# A minibinder against a Phytomonas Complex 1 LYR protein

The target is a Complex 1 LYR protein domain-containing protein from an unclassified Phytomonas.

Target sequence: MSLPVKRSLDKLEKQLVRTARGFYDYNFRQYFVRKSKDDIAAARNLTTEEQEQYLQAEGREMLKQMKRMVLVNRMYGSQPVFLDRKKDGSPMNPQEKE

Starting binder sequence: DEDELVDKKEEELFIPLAFRLLQAIISFYLKNDLKSEKSKKILEKAIKKAMKIIEKLEKGKLSYDEFTDFLAYMYESYKELIKDYKEEQSQ

Backbone model:
Amino acid sequence: MSLPVKRSLDKLEKQLVRTARGFYDYNFRQYFVRKSKDDIAAARNLTTEEQEQYLQAEGREMLKQMKRMVLVNRMYGSQPVFLDRKKDGSPMNPQEKE
Amino acid sequence: DEDELVDKKEEELFIPLAFRLLQAIISFYLKNDLKSEKSKKILEKAIKKAMKIIEKLEKGKLSYDEFTDFLAYMYESYKELIKDYKEEQSQ
């Protein structure tokens, strides 16, 4: 493995792990931290050419998608989900009057 | 012909629901320490599906039919994980 590729994999791993730790939910954090480390470990066993392809394609896309998920998860995961009217503002009536 | 899109206000309900469904599957996988390649693939496919659905919901581009299909997909994925777990216990 060339030194520039090794540094790029180290950097991507740090970015993936840091991003994964941003999930609101513990199970998401645990899974994605583990998956990120495992994916990078597998990539270190590839040829230099395969590693460069991974860094430019799958690795970069995974980081991008995970950042989006974390952002959306934190927007909706920390909100109290209490709706006495349910959503559209209509009154909550169990039945219609007969 | 009824490709009605999920309303923006319903997005606030459907996105948390999608995350809760995914959380349940991940929680099952982790708590039962599933190890087979089949279980790993089932989980990875469910995650990819949920990522796409959440992205489309956020962009206001998901139809009710697509969300219904997503619910069915997640239910089947969970059933497959349970089945695979029981097969591992039987070996």

All structures and effects described here are predictions from a structural model and have not been verified by experiment.

## The margins near target N27, R34 and R68

The first step edits S to D at position 27 of binder helix 1, where the serine only grazes target N27. With this edit engineered in, the target is predicted to find the binder a far looser partner. The model no longer places the binder reliably, perhaps because a negative charge is poorly accommodated so near the target surface. The starting design remains the baseline, the best design so far, on which each step builds.

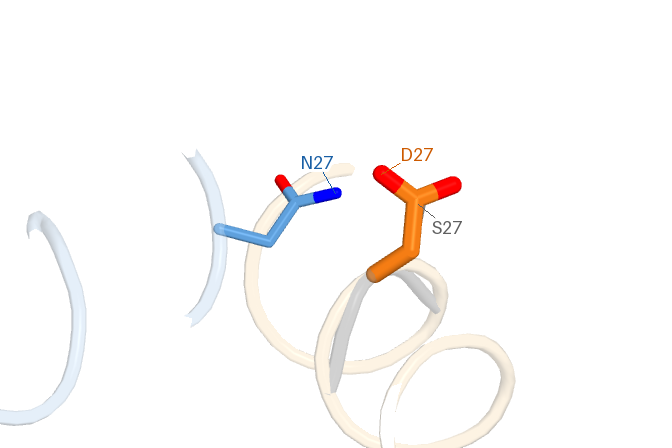
S to D at position 27 beside target N27, laid onto the earlier pose, with the old side chain gray, the new one orange and target residues blue. The close-ups each come from a single predicted structure, whose polar contacts are dashed; some don't hold up in repeat predictions, and the text doesn't count them.

The next step pairs Y to H at position 29 with E to W at position 58, in helix 2. The tyrosine brushes target R34, and the glutamate brushes target R68 and V72. With both edits in place, the target is predicted to be engaged far worse than by the baseline. Binder H29 meets target Y31, and W58 lies against target V72, M75 and Y76, but binder E55 leaves target R68. The added nonpolar contact may not repay that loss, and neither edit is kept.

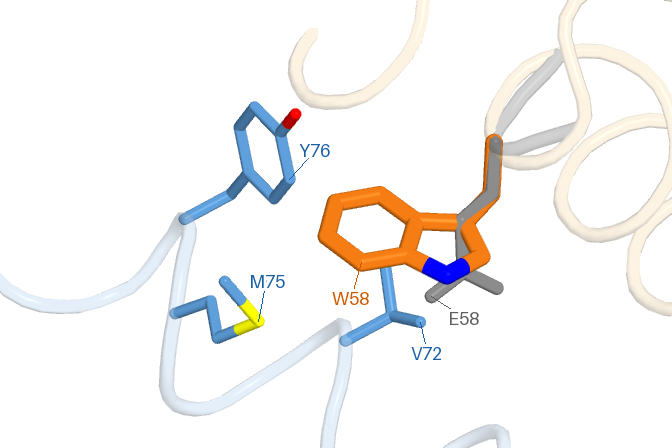
E to W at position 58 with target V72, M75 and Y76, the old binder laid onto the new pose.

Y to I at position 29 comes with E to S at position 55, replacing the ring near target R34 and a glutamate resting on target R68. Due to this pair, the modelled interaction is severely undermined. No dependable pose emerges, so the baseline stands. Isoleucine may be a poor substitute for the ring, or the lost charge may matter.

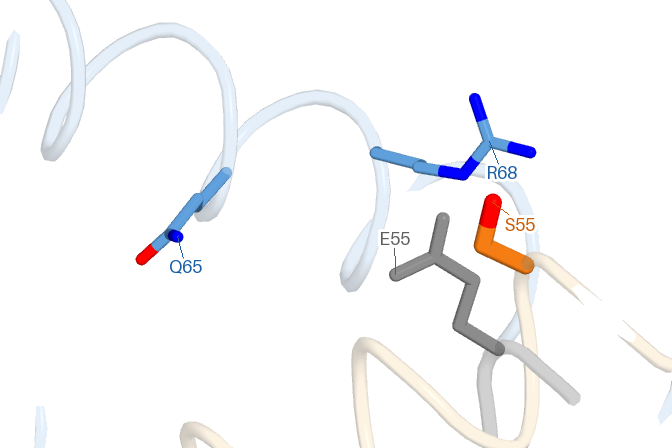
E to S at position 55, with target Q65 and R68.

## Helix 1 and its neighbors along the aromatic surface

P to M at position 16 is combined with I to L at position 26. The proline sits against target Y76, and the isoleucine against target N27, F28 and Y31. If these edits are introduced, binding is expected to weaken sharply. The complex has no well-defined arrangement, and either edit could be responsible. Both are dropped.

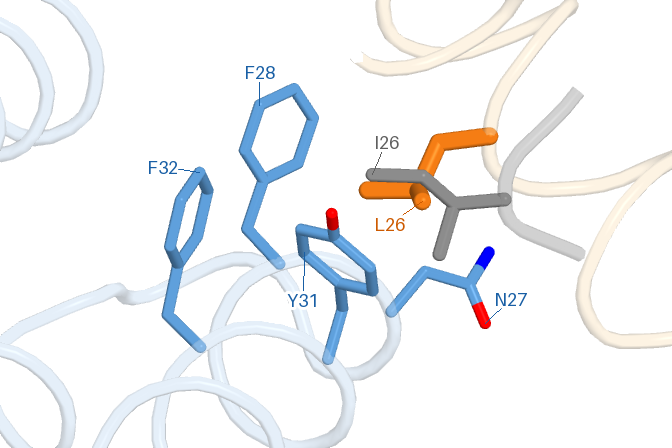
I to L at position 26, with target N27, F28, Y31 and F32.

I to L at position 26 next accompanies E to V at position 44, where the helix 2 glutamate forms a salt bridge with target K35. The predicted effect on binding is strongly unfavorable. Again the binder finds no settled position, and the baseline is unchanged. The shared leucine is a suspect, since it branches farther from the backbone than isoleucine and may fit the target's rings poorly, but valine also removes a charge pair.

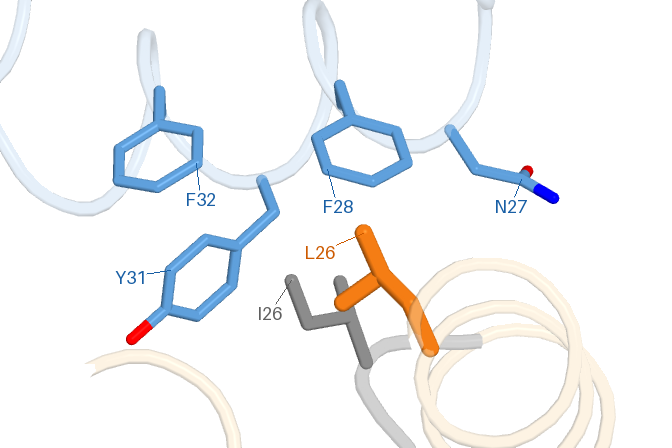
I to L at position 26, with target N27, F28, Y31 and F32.

S to H at position 27 is tested with E to S at position 55, sites that touch target N27 and R68 respectively. The computed verdict is that the pair is inconsequential. In a shifted pose, binder H27 leans on target N27 and hydrogen-bonds to it, while S55 hydrogen-bonds to target R68. Position 27 thus seems to have room, suggesting that aspartate's difficulty is charge. Serine is tolerable at 55 in this setting, which casts some suspicion on the earlier isoleucine at 29. The baseline stays.

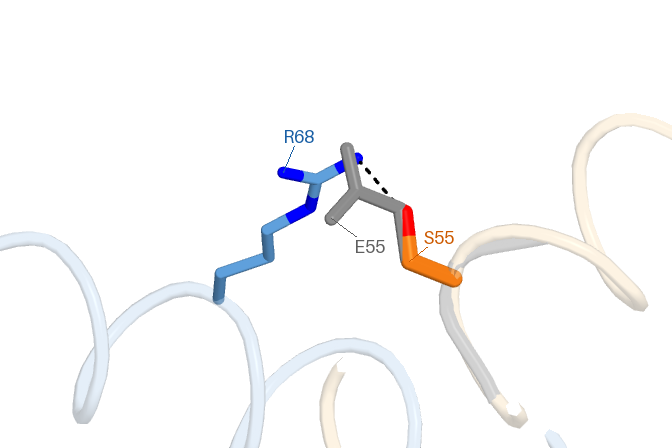
E to S at position 55 with target R68, the old binder laid onto the new pose.

R to K at position 20 and A to I at position 24 both lie in helix 1. The arginine skims target V81, and the alanine has no consistent contact. With these edits engineered in, the target is predicted to find the binder a tighter partner. Neither new side chain touches the target steadily, so the contacts do not explain the gain. Both edits enter the baseline.

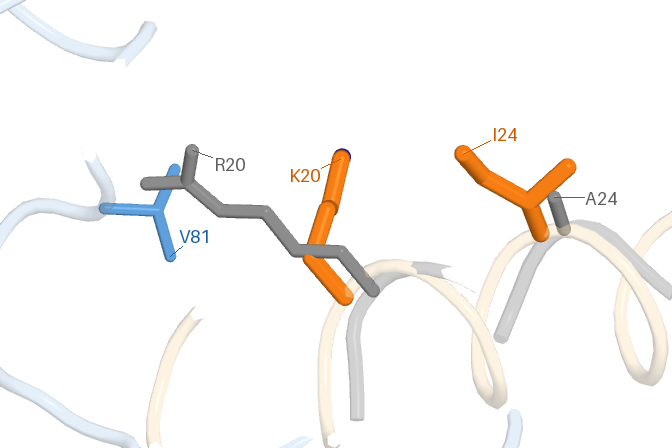
R to K at position 20 and A to I at position 24, with target V81.

The following step edits I to H at position 15, where isoleucine nestles against target V72 and Y76. With histidine in place, the target is predicted to be engaged far worse than by the baseline. The model cannot dock this variant with confidence. A polar ring probably suits this nonpolar patch much less well than a branched hydrocarbon, and the isoleucine stays.

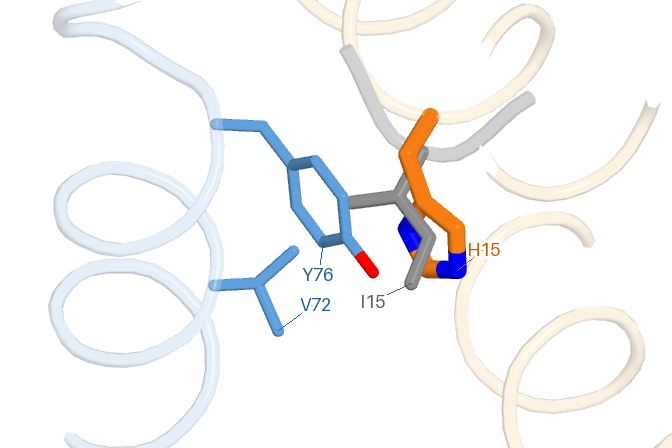
I to H at position 15, with target V72 and Y76.

Q to Y at position 23 is paired with E to D at position 44. The glutamine lies on target F28, while the glutamate bridges to target K35 and sits near the like-charged target D39. Due to these edits, the modelled interaction is badly undermined. The pose becomes uncertain, and neither edit is retained. Tyrosine may crowd target F28, or the shorter acid may reach the lysine less easily.

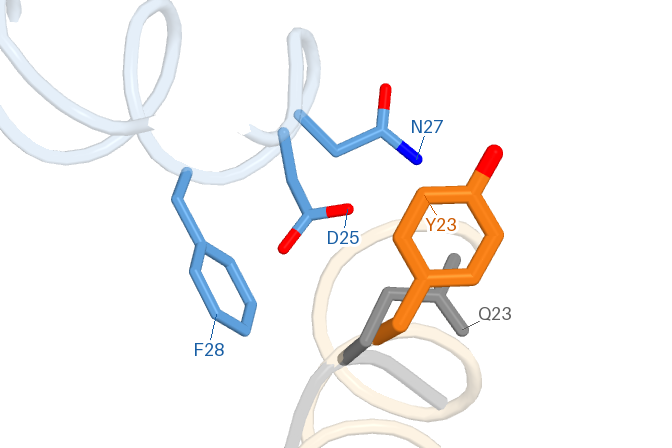
Q to Y at position 23, with target D25, N27 and F28.

## The surfaces around target Y31, F28 and M69

Y to Q at position 29 and L to I at position 43 alter two residues that both contact target Y31 in the current baseline. If they are introduced, binding is expected to weaken. Both replacements still touch that tyrosine, although binder M51 loses target Q65. The new shapes may cover the ring less well, and the pair is set aside.

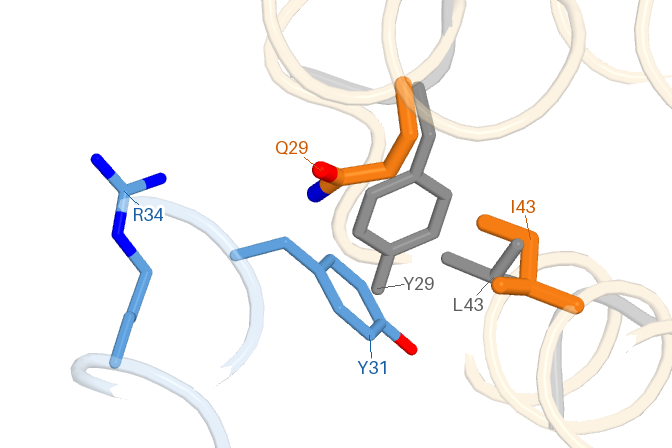
Y to Q at position 29 and L to I at position 43, with target Y31 and R34.

F to M at position 19 accompanies I to E at position 54. The phenylalanine spans target F28, M69, V72 and N73, and the isoleucine meets target V72. The predicted effect of the pair on binding is unfavorable. Binder M19 retains only target V72, E54 brings a charge against that same valine, and binder E11 loses a hydrogen bond to target Y76. Reduced nonpolar burial is a plausible cause, to which either edit could contribute. The baseline holds.

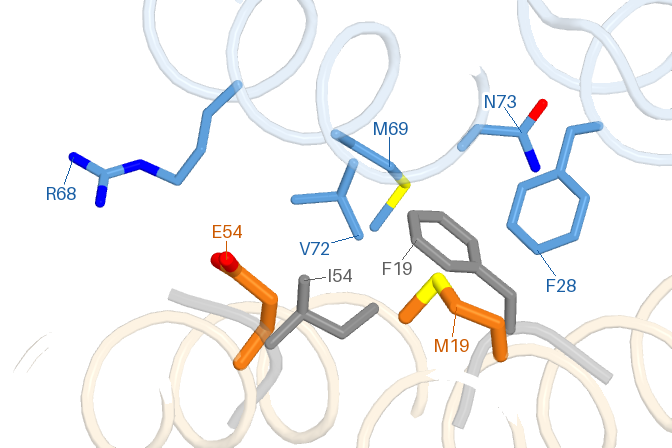
F to M at position 19 and I to E at position 54, with target F28, R68, M69, V72 and N73.

Q to N at position 23 shortens the amide side chain lying on target F28. The computed verdict is that this edit is beneficial. Binder N23 keeps that contact and also meets target N27, forming a hydrogen bond. The pose shifts, giving target R34 a salt bridge with binder D33 and a backbone hydrogen bond with binder L34, while some contacts with target Q30, Q65 and M69 lapse. The shorter amide probably sits at a better distance from target N27, and it joins the baseline.

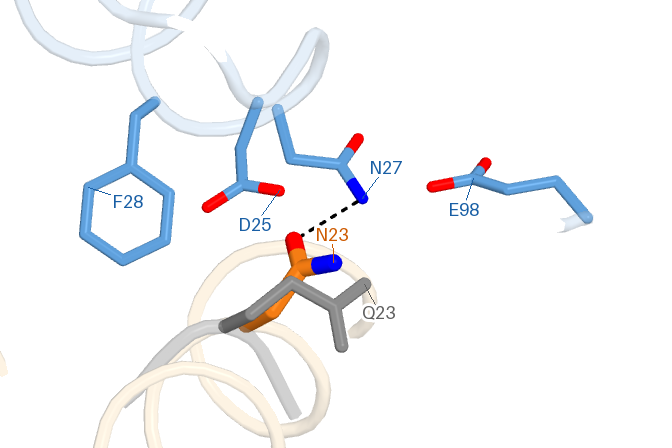
Q to N at position 23, with target D25, N27 and F28.

E to P at position 12 is combined with M to F at position 51. In this baseline the glutamate has no lasting contact, and the methionine touches target M69. With both engineered in, the target is predicted to find the binder a tighter partner. Binder P12 settles against target Y76, and F51 reaches target F32, Q65 and M69. As the pose moves, binder L30, I54 and E55 pick up target Q30, M69 and R68 respectively, while the links to target R34 and between binder Y29 and target Y31 disappear. Both new rings plausibly add nonpolar burial, though their contributions cannot be separated. Both are carried forward.

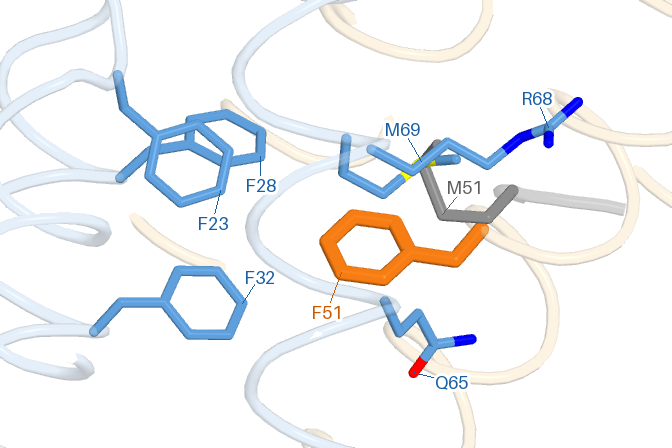
M to F at position 51, with target F23, F28, F32, Q65, R68 and M69.

L to W at position 30 replaces a leucine seated among target N27, Q30 and Y31. With tryptophan in place, the target is predicted to be engaged far worse than by the baseline. The indole trades target N27 for R34, while binder E44 loses its salt bridge to target K35 and binder E55 leaves target R68. These distant losses suggest that the bulky ring pushes helix 2 out of position. Leucine is retained.

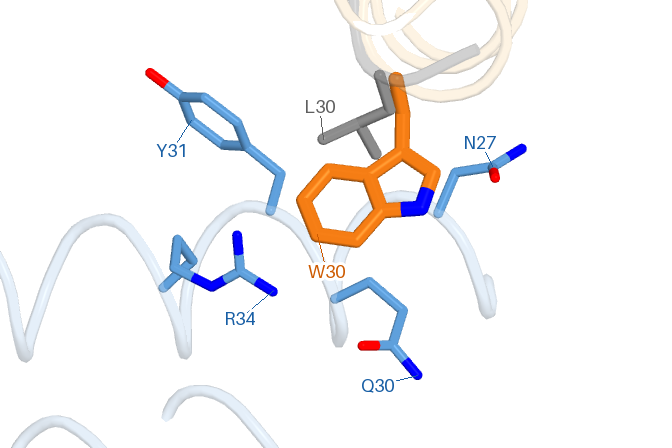
L to W at position 30, with target N27, Q30, Y31 and R34.

L to M at position 43 and E to D at position 44 change neighbors that contact target Y31 and K35 respectively. Under these edits, the modelled interaction is essentially undisturbed in strength. Both contacts survive, and the links to target R34 return as others to target Q30, Q65 and R68 fade. Aspartate can evidently reach the lysine here, which points tentatively to tyrosine at 23 as the problem in the earlier pairing. The baseline does not change.

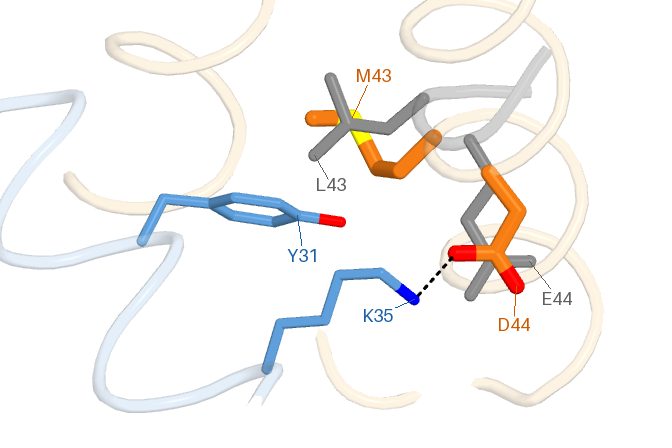
E to D at position 44 and L to M at position 43, with target Y31 and K35.

## The region of target Y76 and sites elsewhere on the binder

P to A at position 16 comes with I to V at position 47. The proline rests on target Y76, and the isoleucine on target Y31 and F32. If both are introduced, binding is expected to stay about the same. Binder V47 still meets both rings, whereas A16 only skims target Y76, Q79 and V81, and binder E11 loses its hydrogen bond to target Y76. The smaller side chains seem adequate, but the pair is not adopted.

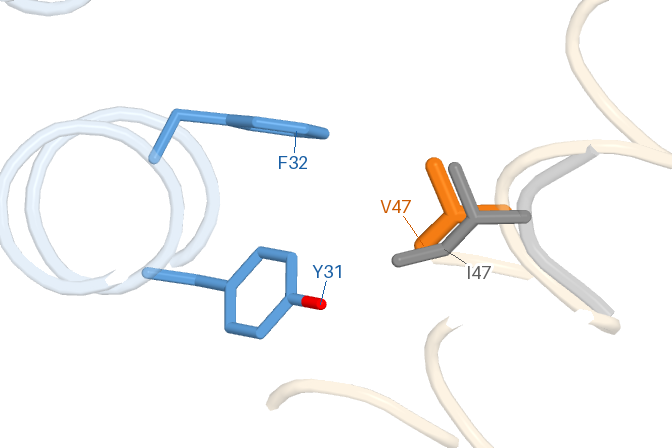
I to V at position 47, with target Y31 and F32.

P to A at position 16 is then tried alone, again replacing the ring against target Y76. Its predicted effect on binding is neutral. The same light contacts appear, and the same hydrogen bond is lost. Neither that bond nor the proline seems essential, and by comparison valine at 47 also appears to matter little. The baseline keeps its proline.

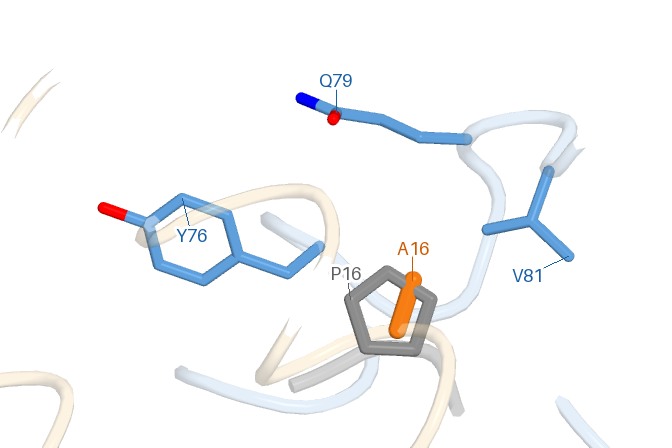
P to A at position 16, with target Y76, Q79 and V81.

L to K at position 13 changes a helix 1 residue with no regular target contact. The computed verdict is that the edit is inconsequential. Lysine likewise stays clear of the target, probably leaving its charge in solvent, and it is not carried forward.

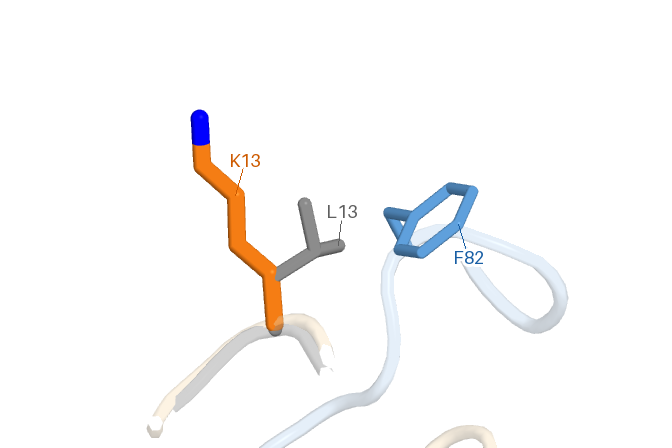
L to K at position 13, with target F82.

P to A at position 16, against target Y76, is paired with Y to K at position 75, a helix 3 site with no steady target contact. With these edits engineered in, the target is predicted to find the binder a looser partner. Binder K75 makes no steady contact either, yet binder L30 and E55 lose target Q30 and R68, in addition to the hydrogen bond lost from binder E11. Because alanine alone is neutral, the lysine is the likely cause, perhaps by disturbing how the binder's helices fit together. Neither edit is kept.

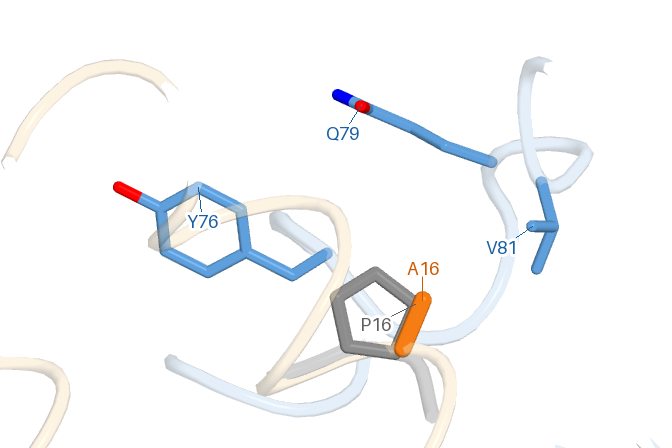
P to A at position 16, with target Y76, Q79 and V81.

## What the target wants from a binder

The best design carries E to P at position 12, R to K at 20, Q to N at 23, A to I at 24 and M to F at 51. It is predicted to bind far better than the starting design, with a confidently modelled interface.

Final binder sequence: DEDELVDKKEEPLFIPLAFKLLNIIISFYLKNDLKSEKSKKILEKAIKKAFKIIEKLEKGKLSYDEFTDFLAYMYESYKELIKDYKEEQSQ

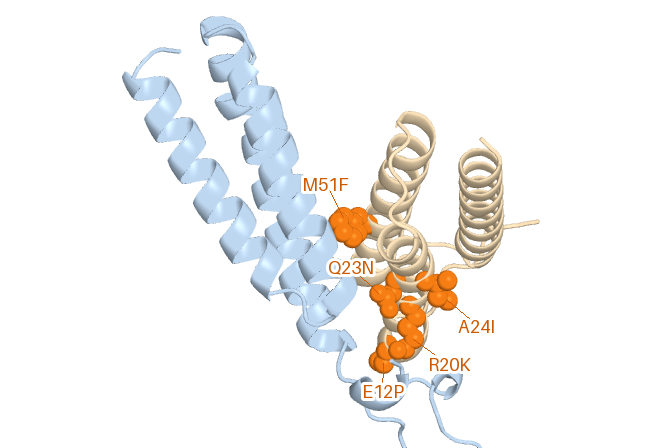
The whole final complex, with the target pale blue, the binder pale orange and side chains that differ from the start as orange spheres.

The predictions favor a closely fitted nonpolar face across binder helices 1 and 2. Binder I15 covers target V72 and Y76, with P12 also on that tyrosine, and the ring of F19 spans target F28, V72 and N73. Binder I26, L30, L43 and I47 surround target Y31 with medium-sized aliphatic side chains, while F51 and I54 cover target M69. Of these, only positions 15 and 30 are tested alone, so the other preferences are less certain.

Around this face, the predictions favor a short amide at binder position 23 to hydrogen-bond with target N27, and an acid at 44 facing target K35. Binder E55 and E58 pair with target R68, although the charge at 55 appears dispensable in at least one setting. There seems to be some latitude at binder positions 13, 16, 43 and 47.

The clearest edits to avoid are histidine at 15, aspartate at 27 and tryptophan at 30. Tyrosine at 23, leucine at 26, methionine at 19 with glutamate at 54, and replacements of binder Y29 are suspect on the evidence of paired edits. Finally, the results at positions 20, 24 and 75 suggest that residues with little or no target contact can still shape predicted binding.